The binder covers a mostly helical patch on a bacterial GCN5-related N-acetyltransferase. Acidic residues line one edge, a proline and a threonine sit near the middle, and a neighboring helix adds leucine, alanine and methionine side chains. A minibinder of 71 residues lays its second and third helices across this surface.

The target sequence: MNIIDLSAEPEHIPTLAAWHHQEWAYLNPGGTLADRMNRMQGYLSKGLVPSTFVFKQDGQLAGSAALLASDMDTRPRLTPWLASVFVAPPFRRQGIGGELVRHVMSRAKLGGIETLYLFTPDQQAFYEKLGWQMLSREAYRGAVVTVMQARLQAR

The starting binder: DKEKKKLDREFKELERELKKFAKKGNKSAKNALKQYEQTYKFFKKAKNIEDMRAFVIMFRQMLEKIEKQSQ

Backbone model:
Amino acid sequence: MNIIDLSAEPEHIPTLAAWHHQEWAYLNPGGTLADRMNRMQGYLSKGLVPSTFVFKQDGQLAGSAALLASDMDTRPRLTPWLASVFVAPPFRRQGIGGELVRHVMSRAKLGGIETLYLFTPDQQAFYEKLGWQMLSREAYRGAVVTVMQARLQAR
Amino acid sequence: DKEKKKLDREFKELERELKKFAKKGNKSAKNALKQYEQTYKFFKKAKNIEDMRAFVIMFRQMLEKIEKQSQ
């Protein structure tokens, strides 16, 4: 099994927080790396929401994905969210991002979650291949993002 | 400045302490050192004292947990 709950190996938090901050700081003006580290410590509570999953390959941290109660503060009624999907550059284009996303979707489905949300500035096509549908494109914190949903329960 | 130099010294001290446990075969210390090396550049490039302090606090907590488990 290459995917682990972050709560089992919390020593990855500084690296994940640094990667996420470098990747998405422009969407959180005024936000600090320290703030992100503190938030990730809060994700270590028991339960499905919130949770963070990491992908390890050959003993190395390769990526992450999170299941969170909230993400876009402008969309407070949408919950829960797939967030923080990241694959470190040396591990990209090996299907790891898709594995992480499918893992979170599977865990959410088993937990009785009917609909999962995300937003992305530039990865709409990737998520569409995984079964996600666009809800809107909208301005968010100085960028244009696509808000997407996935319906997890079969009819 | 004076606080940055203190945090630099503390961060290096944490590396040295983790290495002592890793040389004795402690797997958590070996994992923590991998994360330390992964994050060293971000610590050195930190734009504010608060971020530097967060790195030090996180690695200190890891070391403290390792020390307790080794007793």
């Amino acid at each position: 099994m290459n995917i682990i709950d972050l709560s089992a190996e919390p020593e990855h938090i500084p690296t994940l927080a640094a990667w996420h901050h470098q990747e998405w700081a422009y969407l959180n003006p005024g936000g600090t790396l320290a703030d992100r580290m503190n938030r990730m410590q809060g994700y270590l509570s028991k339960g499905l929401v919130p949770s963070t999953f990491v992908f390890k390959q050959d003993g190395q941290l390769a990526g992450s994905a999170a299941l969170l109660a909230s993400d876009m503060d402008t969309r407070p009624r949408l919950t829960p969210w797939l967030a923080s999907v990241f694959v470190a550059p040396p591990f990209r284009r090996q299907g790891i991002g898709g594995e992480l996303v499918r893992h979170v979707m599977s865990r959410a489905k088993l937990g009785g979650i009917e609909t999962l949300y995300l937003f992305t500035p530039d990865q709409q096509a990737f998520y569409e291949k995984l079964g996600w549908q666009m809800l809107s494109r909208e301005a968010y914190r100085g960028a244009v993002v696509t808000v997407m949903q996935a319906r997890l329960q079969a009819r | 400045d004076k606080e940055k130099k203190k945090l630099d010294r503390e961060f290096k001290e944490l590396e040295r302490e983790l290495k002592k446990f890793a040389k004795k075969g402690n797997k958590s210390a070996k994992n923590a050192l991998k994360q330390y090396e992964q994050t060293y550049k971000f610590f050195k490039k930190a734009k504010n004292i608060e971020d530097m302090r967060a790195f030090v606090i996180m690695f200190r907590q890891m070391l403290e947990k390792i020390e307790k488990q080794s007793q």

All structures and binding outcomes here are computed, and none comes from an experiment. Each mutant is built on the best design so far, called the reference, and compared with it. Mutations always refer to the binder.

Q: What does N31→R do in helix 2?

A: The predicted effect is positive. The binder's N31 rests against target E11 and hydrogen bonds to it. Arginine forms a salt bridge with E11 and also reaches target E9, while binder A54 picks up target M37. A long, positively charged side chain seems well suited to this acidic edge. R31 joins the reference.

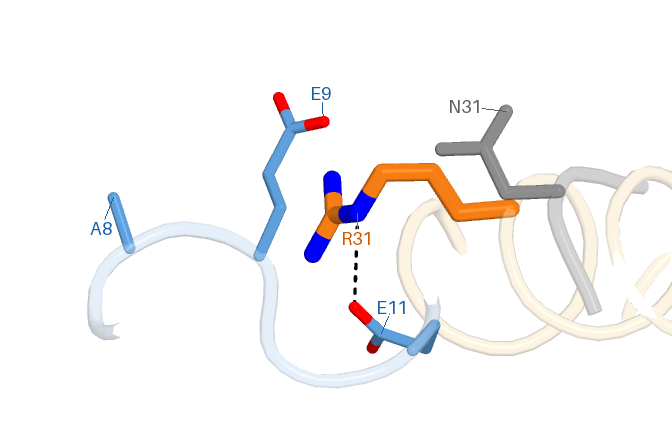
N31→R beside target A8, E9 and E11, with the old side chain in gray, the new one in orange and target residues in blue, as in all the close-ups. Each close-up shows one of several predicted models, with close polar atoms joined by dashes; the text follows the consensus of the predictions, so the two can differ.

Q: What about A32→V, one position along?

A: This mutation has a positive predicted effect. Alanine and valine both only graze target E11, and binder R31 loses its contact with target E9, so the contacts do not explain the gain. V32 is carried forward.

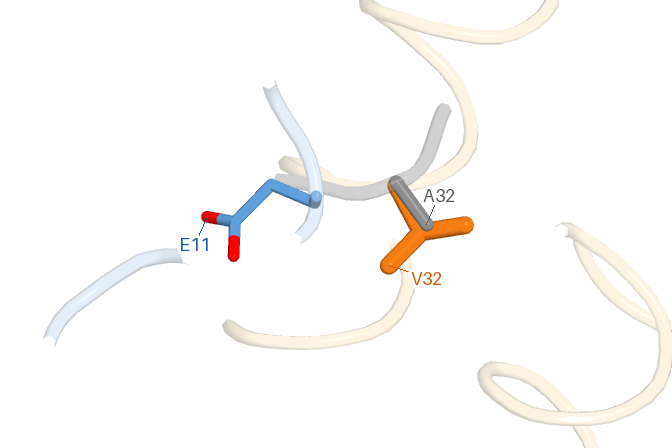
A32→V next to target E11.

Q: How does E50→L fare in helix 3?

A: The predicted effect is strongly negative. The binder's E50 lies against target A34 and close to the like charge of target D35, so removing its charge might seem helpful. With leucine, however, the binder has no reliably modelled position on the target, which leaves no new contacts to interpret. The reference keeps E50.

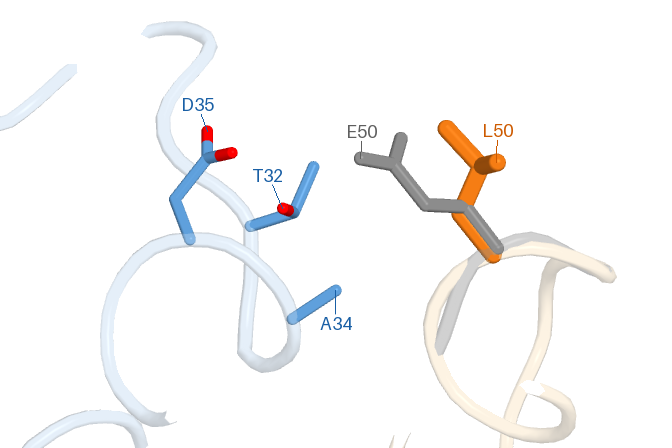
E50→L near target T32, A34 and D35.

Q: What happens with Q35→E in helix 2 and M58→F in helix 3?

A: Together their predicted effect is positive. At binder position 35, glutamate retains the contact with target E11 and the hydrogen bond to T15, and adds contact with H12 and a bond to the T15 backbone. At position 58, methionine touches target I13, P14 and Q41, and phenylalanine extends that coverage to E11 and M37. Binder R31 regains target E9, though binder Q61 loses its bond to target Q41 and binder M62 leaves target P14.

A broad ring plausibly fills this largely nonpolar spot well, but the gain cannot be assigned to either mutation alone. Both enter the reference.

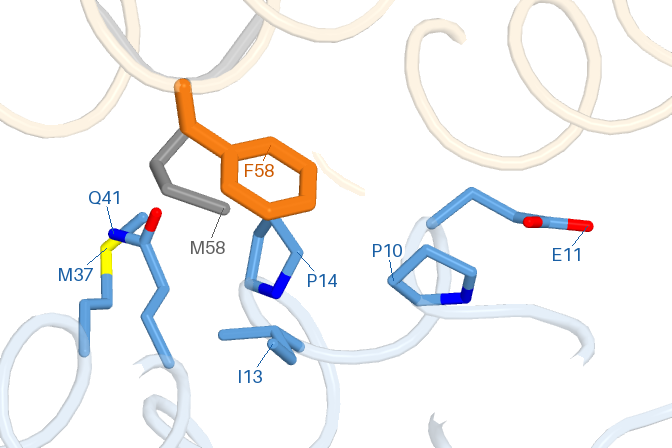
M58→F among target P10, E11, I13, P14, M37 and Q41.

Q: And if that glutamate becomes alanine, E35→A?

A: The result is a large positive predicted effect. Alanine gives up the hydrogen bonds to target T15 and the contact with H12, touching only E11. Its neighbors rearrange: binder Q38 now lies against target L61 and bonds to its backbone, and binder T39 trades its packing against target T15 for a hydrogen bond. Binder K34 loses a bond to the backbone of target G59.

A small, neutral side chain may let helix 2 settle more comfortably, and it removes a negative charge beside target E11. Hydrogen bonds alone are evidently a poor guide to a residue's worth. A35 goes into the reference.

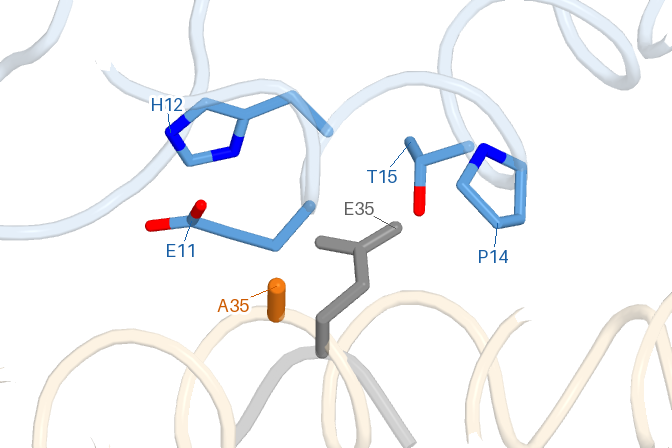
E35→A facing target E11, H12, P14 and T15.

Q: What comes of pairing A35→Q with T39→A?

A: For this pair the predicted effect is negative. The restored glutamine touches target E11 and H12 and hydrogen bonds to H12. Alanine at 39 only skims target P14 and T15, where threonine touches the former and bonds to the latter. Binder R31 and V32 lose packing against target E11, and binder Q38 loses its bond to the target L61 backbone, although binder F42 and D51 gain contacts. Renewed bulk at 35 could be responsible, but this mutant cannot separate the two changes. Neither is kept.

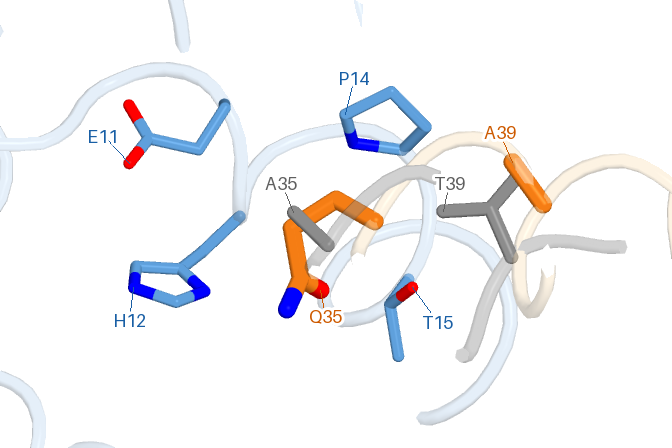
A35→Q and T39→A beside target E11, H12, P14 and T15.

Q: How do R31→I and E50→V perform together?

A: Their predicted effect is negative, and by a wide margin. Isoleucine still touches target E9 and E11, but cannot form the salt bridges that arginine makes with both in the reference. Valine at 50, like the glutamate, only brushes target A34. Among other shifts, binder F55 leaves target M37 and binder M62 leaves target E11. Lost charge pairing is a plausible cause, but so is another hydrophobic replacement at 50. The reference stands.

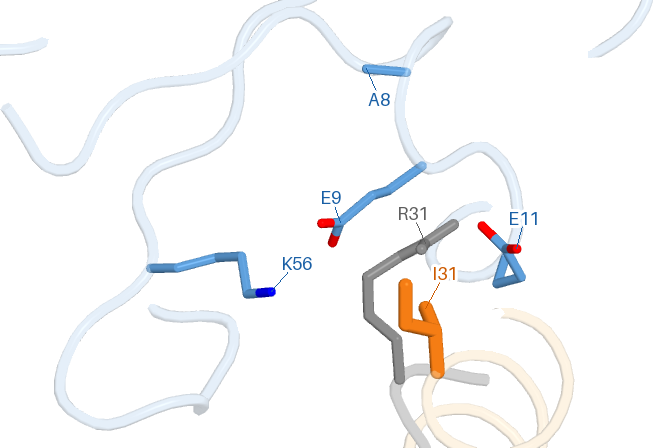
R31→I near target A8, E9, E11 and K56.

Q: What does F59→M do in helix 3?

A: Here the predicted effect is negative. The binder's F59 sits against target P14, whereas methionine finds no lasting partner. Helix 2 contacts shift too: binder Y36 gains target E11 and P14, while binder R31 and A35 lose packing against E11 and binder Q38 loses its bond to target L61. Flat rings often stack well against proline, and a flexible chain may be a poor substitute. F59 stays.

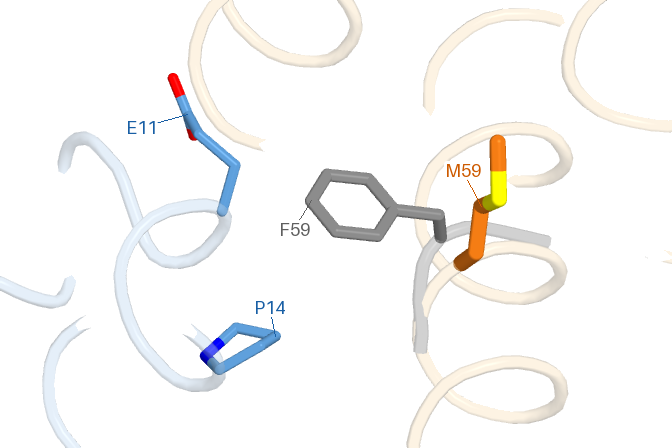
F59→M beside target E11 and P14.

Q: What about F55→D, a helical turn away?

A: The predicted effect is roughly neutral. Phenylalanine lies against target P14, L33 and M37, all of which aspartate scarcely reaches. Binder F42 gains target Q22, and binder D51 loses its bond to the backbone of target A34. Putting a charge next to nonpolar residues would normally be costly, and the contacts do not show why it is tolerated. The reference retains F55.

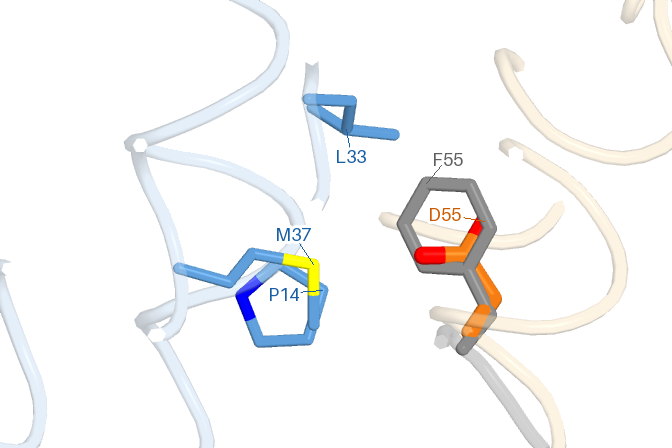
F55→D facing target P14, L33 and M37.

Q: What is the result of E50→L combined with F58→P?

A: The combination has a negative predicted effect. Leucine at 50 loses even the glutamate's faint contact with target A34. Proline at 58 keeps only target P14, giving up E11, I13, M37 and Q41, and it may also distort helix 3. Either mutation could contribute, and the contacts leave unexplained why the pair does less harm than E50→L did alone in an earlier reference. Both are dropped.

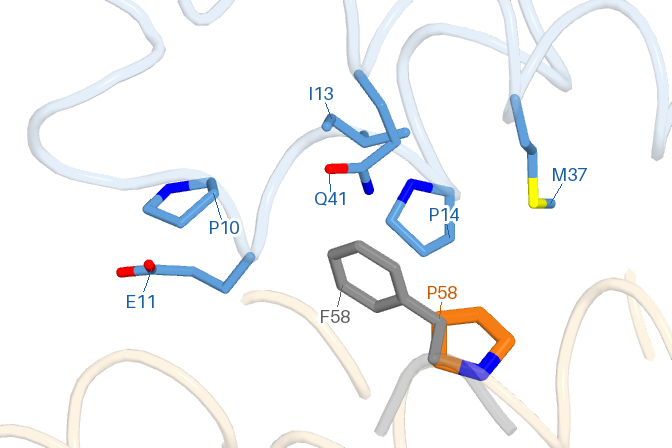
F58→P among target P10, E11, I13, P14, M37 and Q41.

Q: What happens with F55→W and F59→H?

A: The predicted effect is close to nil. Tryptophan covers the same target P14, L33 and M37 as phenylalanine, and histidine preserves the contact with P14. Binder F58 gains target P10, while binder A54 loses target M37 and binder D51 loses its bond to target A34. Set beside the methionine result, this suggests that a ring at 59 is useful, though the accompanying change at 55 limits that inference. The reference is unchanged.

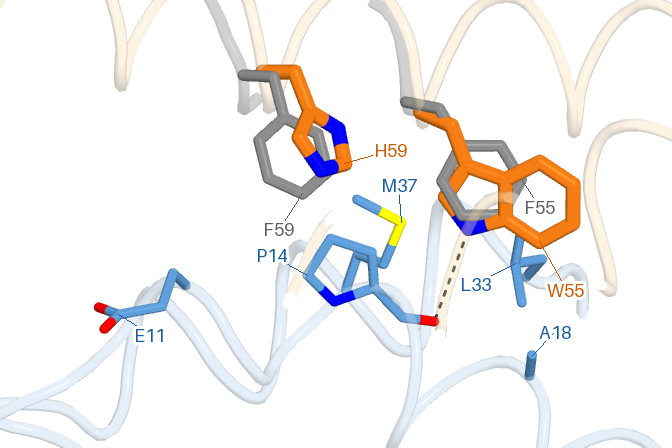
F55→W and F59→H near target E11, P14, A18, L33 and M37.

Q: How do V32→Y and A35→H fare in helix 2?

A: A strongly negative effect is predicted. Tyrosine touches target E11, as valine does in the reference. Histidine keeps alanine's contact with E11 and adds packing and a hydrogen bond to target H12. Meanwhile binder R31 loses packing against target E9, and binder Q38 comes away from target L61 altogether. The larger side chains may crowd the helix, in line with the earlier advantage of alanine at 35, but their separate shares are unknown. V32 and A35 remain.

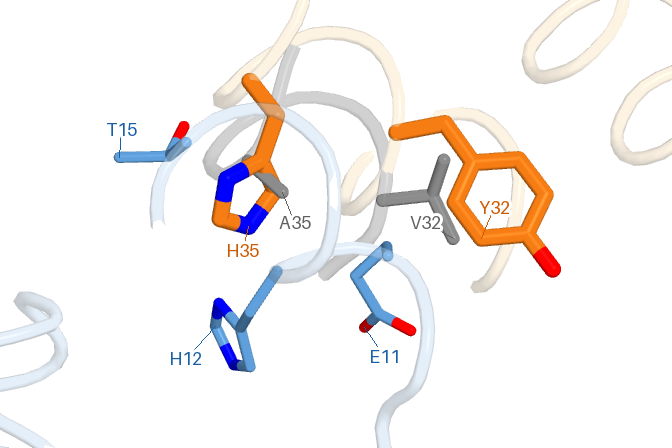
V32→Y and A35→H beside target E11, H12 and T15.

Q: What does F42→A do, farther along helix 2?

A: Its predicted effect is negative. The binder's F42 rests against target A18 and W19, while alanine only just reaches A18. Binder D51 also loses its bond to the target A34 backbone. The likely cost is the nonpolar surface that the ring buries, and the reference keeps F42.

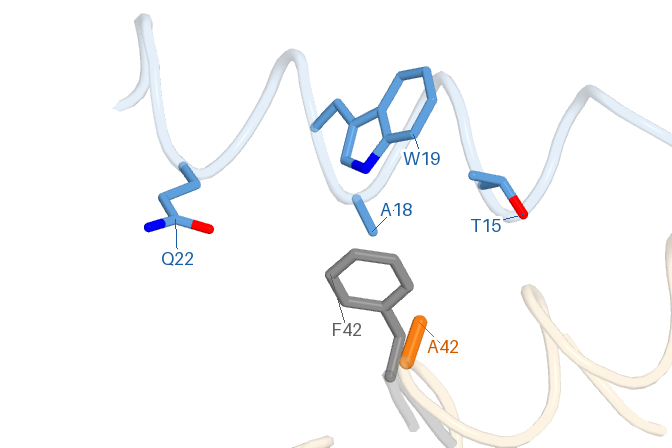
F42→A near target T15, A18, W19 and Q22.

Q: And T39→A together with K41→P?

A: The predicted effect of this mutant is positive. Threonine at 39 touches target P14 and hydrogen bonds to T15. Alanine loses the P14 contact but bonds to T15 through its own backbone. Neither lysine nor proline at 41 engages the target consistently.

Proline might reshape helix 2, or alanine might allow a closer approach, but the contacts do not settle it. T39→A also appears in the earlier, unfavorable pairing with A35→Q, and neither mutation here is tested alone. A39 and P41 both join the reference.

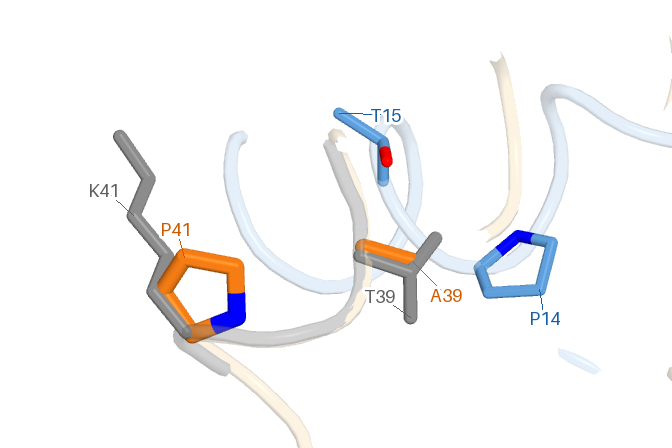
T39→A and K41→P with target P14 and T15.

Q: What follows from F42→H?

A: The predicted effect is essentially neutral. Histidine keeps target A18 and exchanges W19 for T15, while binder Q38 loses its contact with target T15. Since alanine is unfavorable here and histidine is tolerated, ring-sized bulk may matter more than contact with W19 itself. F42 stays in the reference.

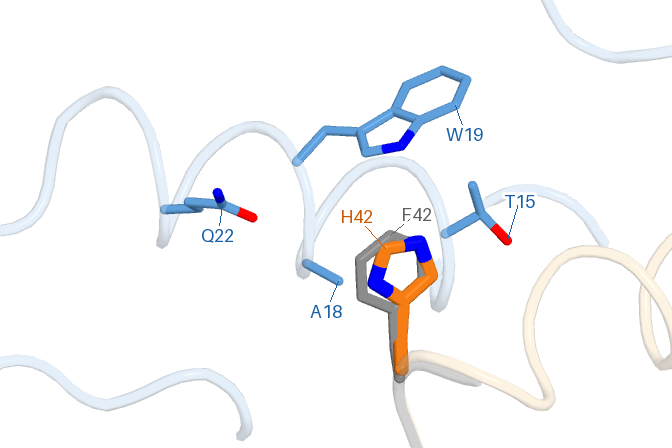
F42→H beside target T15, A18, W19 and Q22.

Q: What do K6→E in helix 1 and Q38→P in helix 2 do?

A: Their predicted effect is negligible. Binder position 6 makes no persistent contact with either side chain. Glutamine at 38 touches target T15 and L61 and bonds to the L61 backbone, whereas proline only grazes T15. Binder R31 also loses its salt bridge to target E9, and binder V32 leaves target E11. The contacts do not explain why these losses cost so little, but they caution against treating the L61 bond as essential. Neither mutation is adopted.

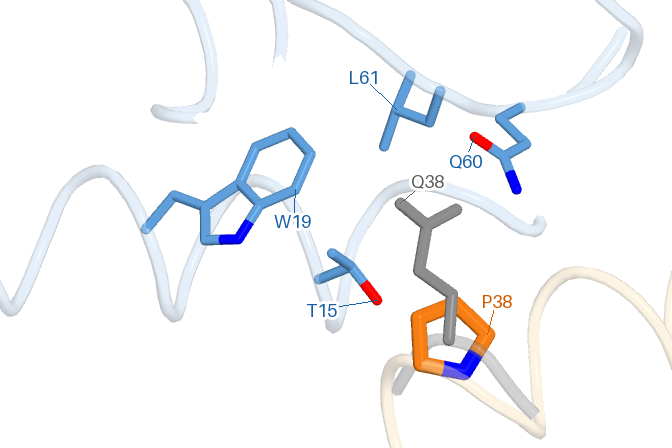
Q38→P near target T15, W19, Q60 and L61.

The best design overall is the reference reached with T39→A and K41→P. It differs from the start by N31→R, A32→V, Q35→A, T39→A, K41→P and M58→F. Its predicted binding is far better than the starting design's, and its interface is modelled with confidence.

The final binder: DKEKKKLDREFKELERELKKFAKKGNKSAKRVLKAYEQAYPFFKKAKNIEDMRAFVIFFRQMLEKIEKQSQ

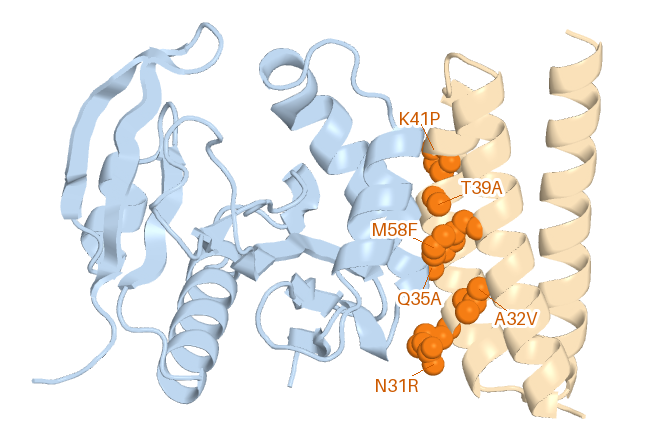
The whole final complex, with the target in pale blue, the binder in pale orange and the side chains that differ from the start as orange spheres.

For this target, the predictions favor a long positive side chain at binder position 31 to pair with target E9 and E11, valine at 32, and a small, neutral alanine at 35. They favor rings at binder 42, beside target A18 and W19, and at binder 59, against target P14. Phenylalanine at binder 58 spans target E11, I13, P14, M37 and Q41, though its benefit is seen only alongside another mutation. Likewise, binder A39 and P41 are supported only as a pair. Binder position 55 is tolerant despite its many contacts, and 38 appears to be so too.

The predictions argue against larger side chains at binder 35, alanine at 42, methionine at 59, and swapping E50 for a hydrophobic residue. Removing the charge at 31 or putting proline at 58 also looks unwise, although each is tested only together with a change at 50.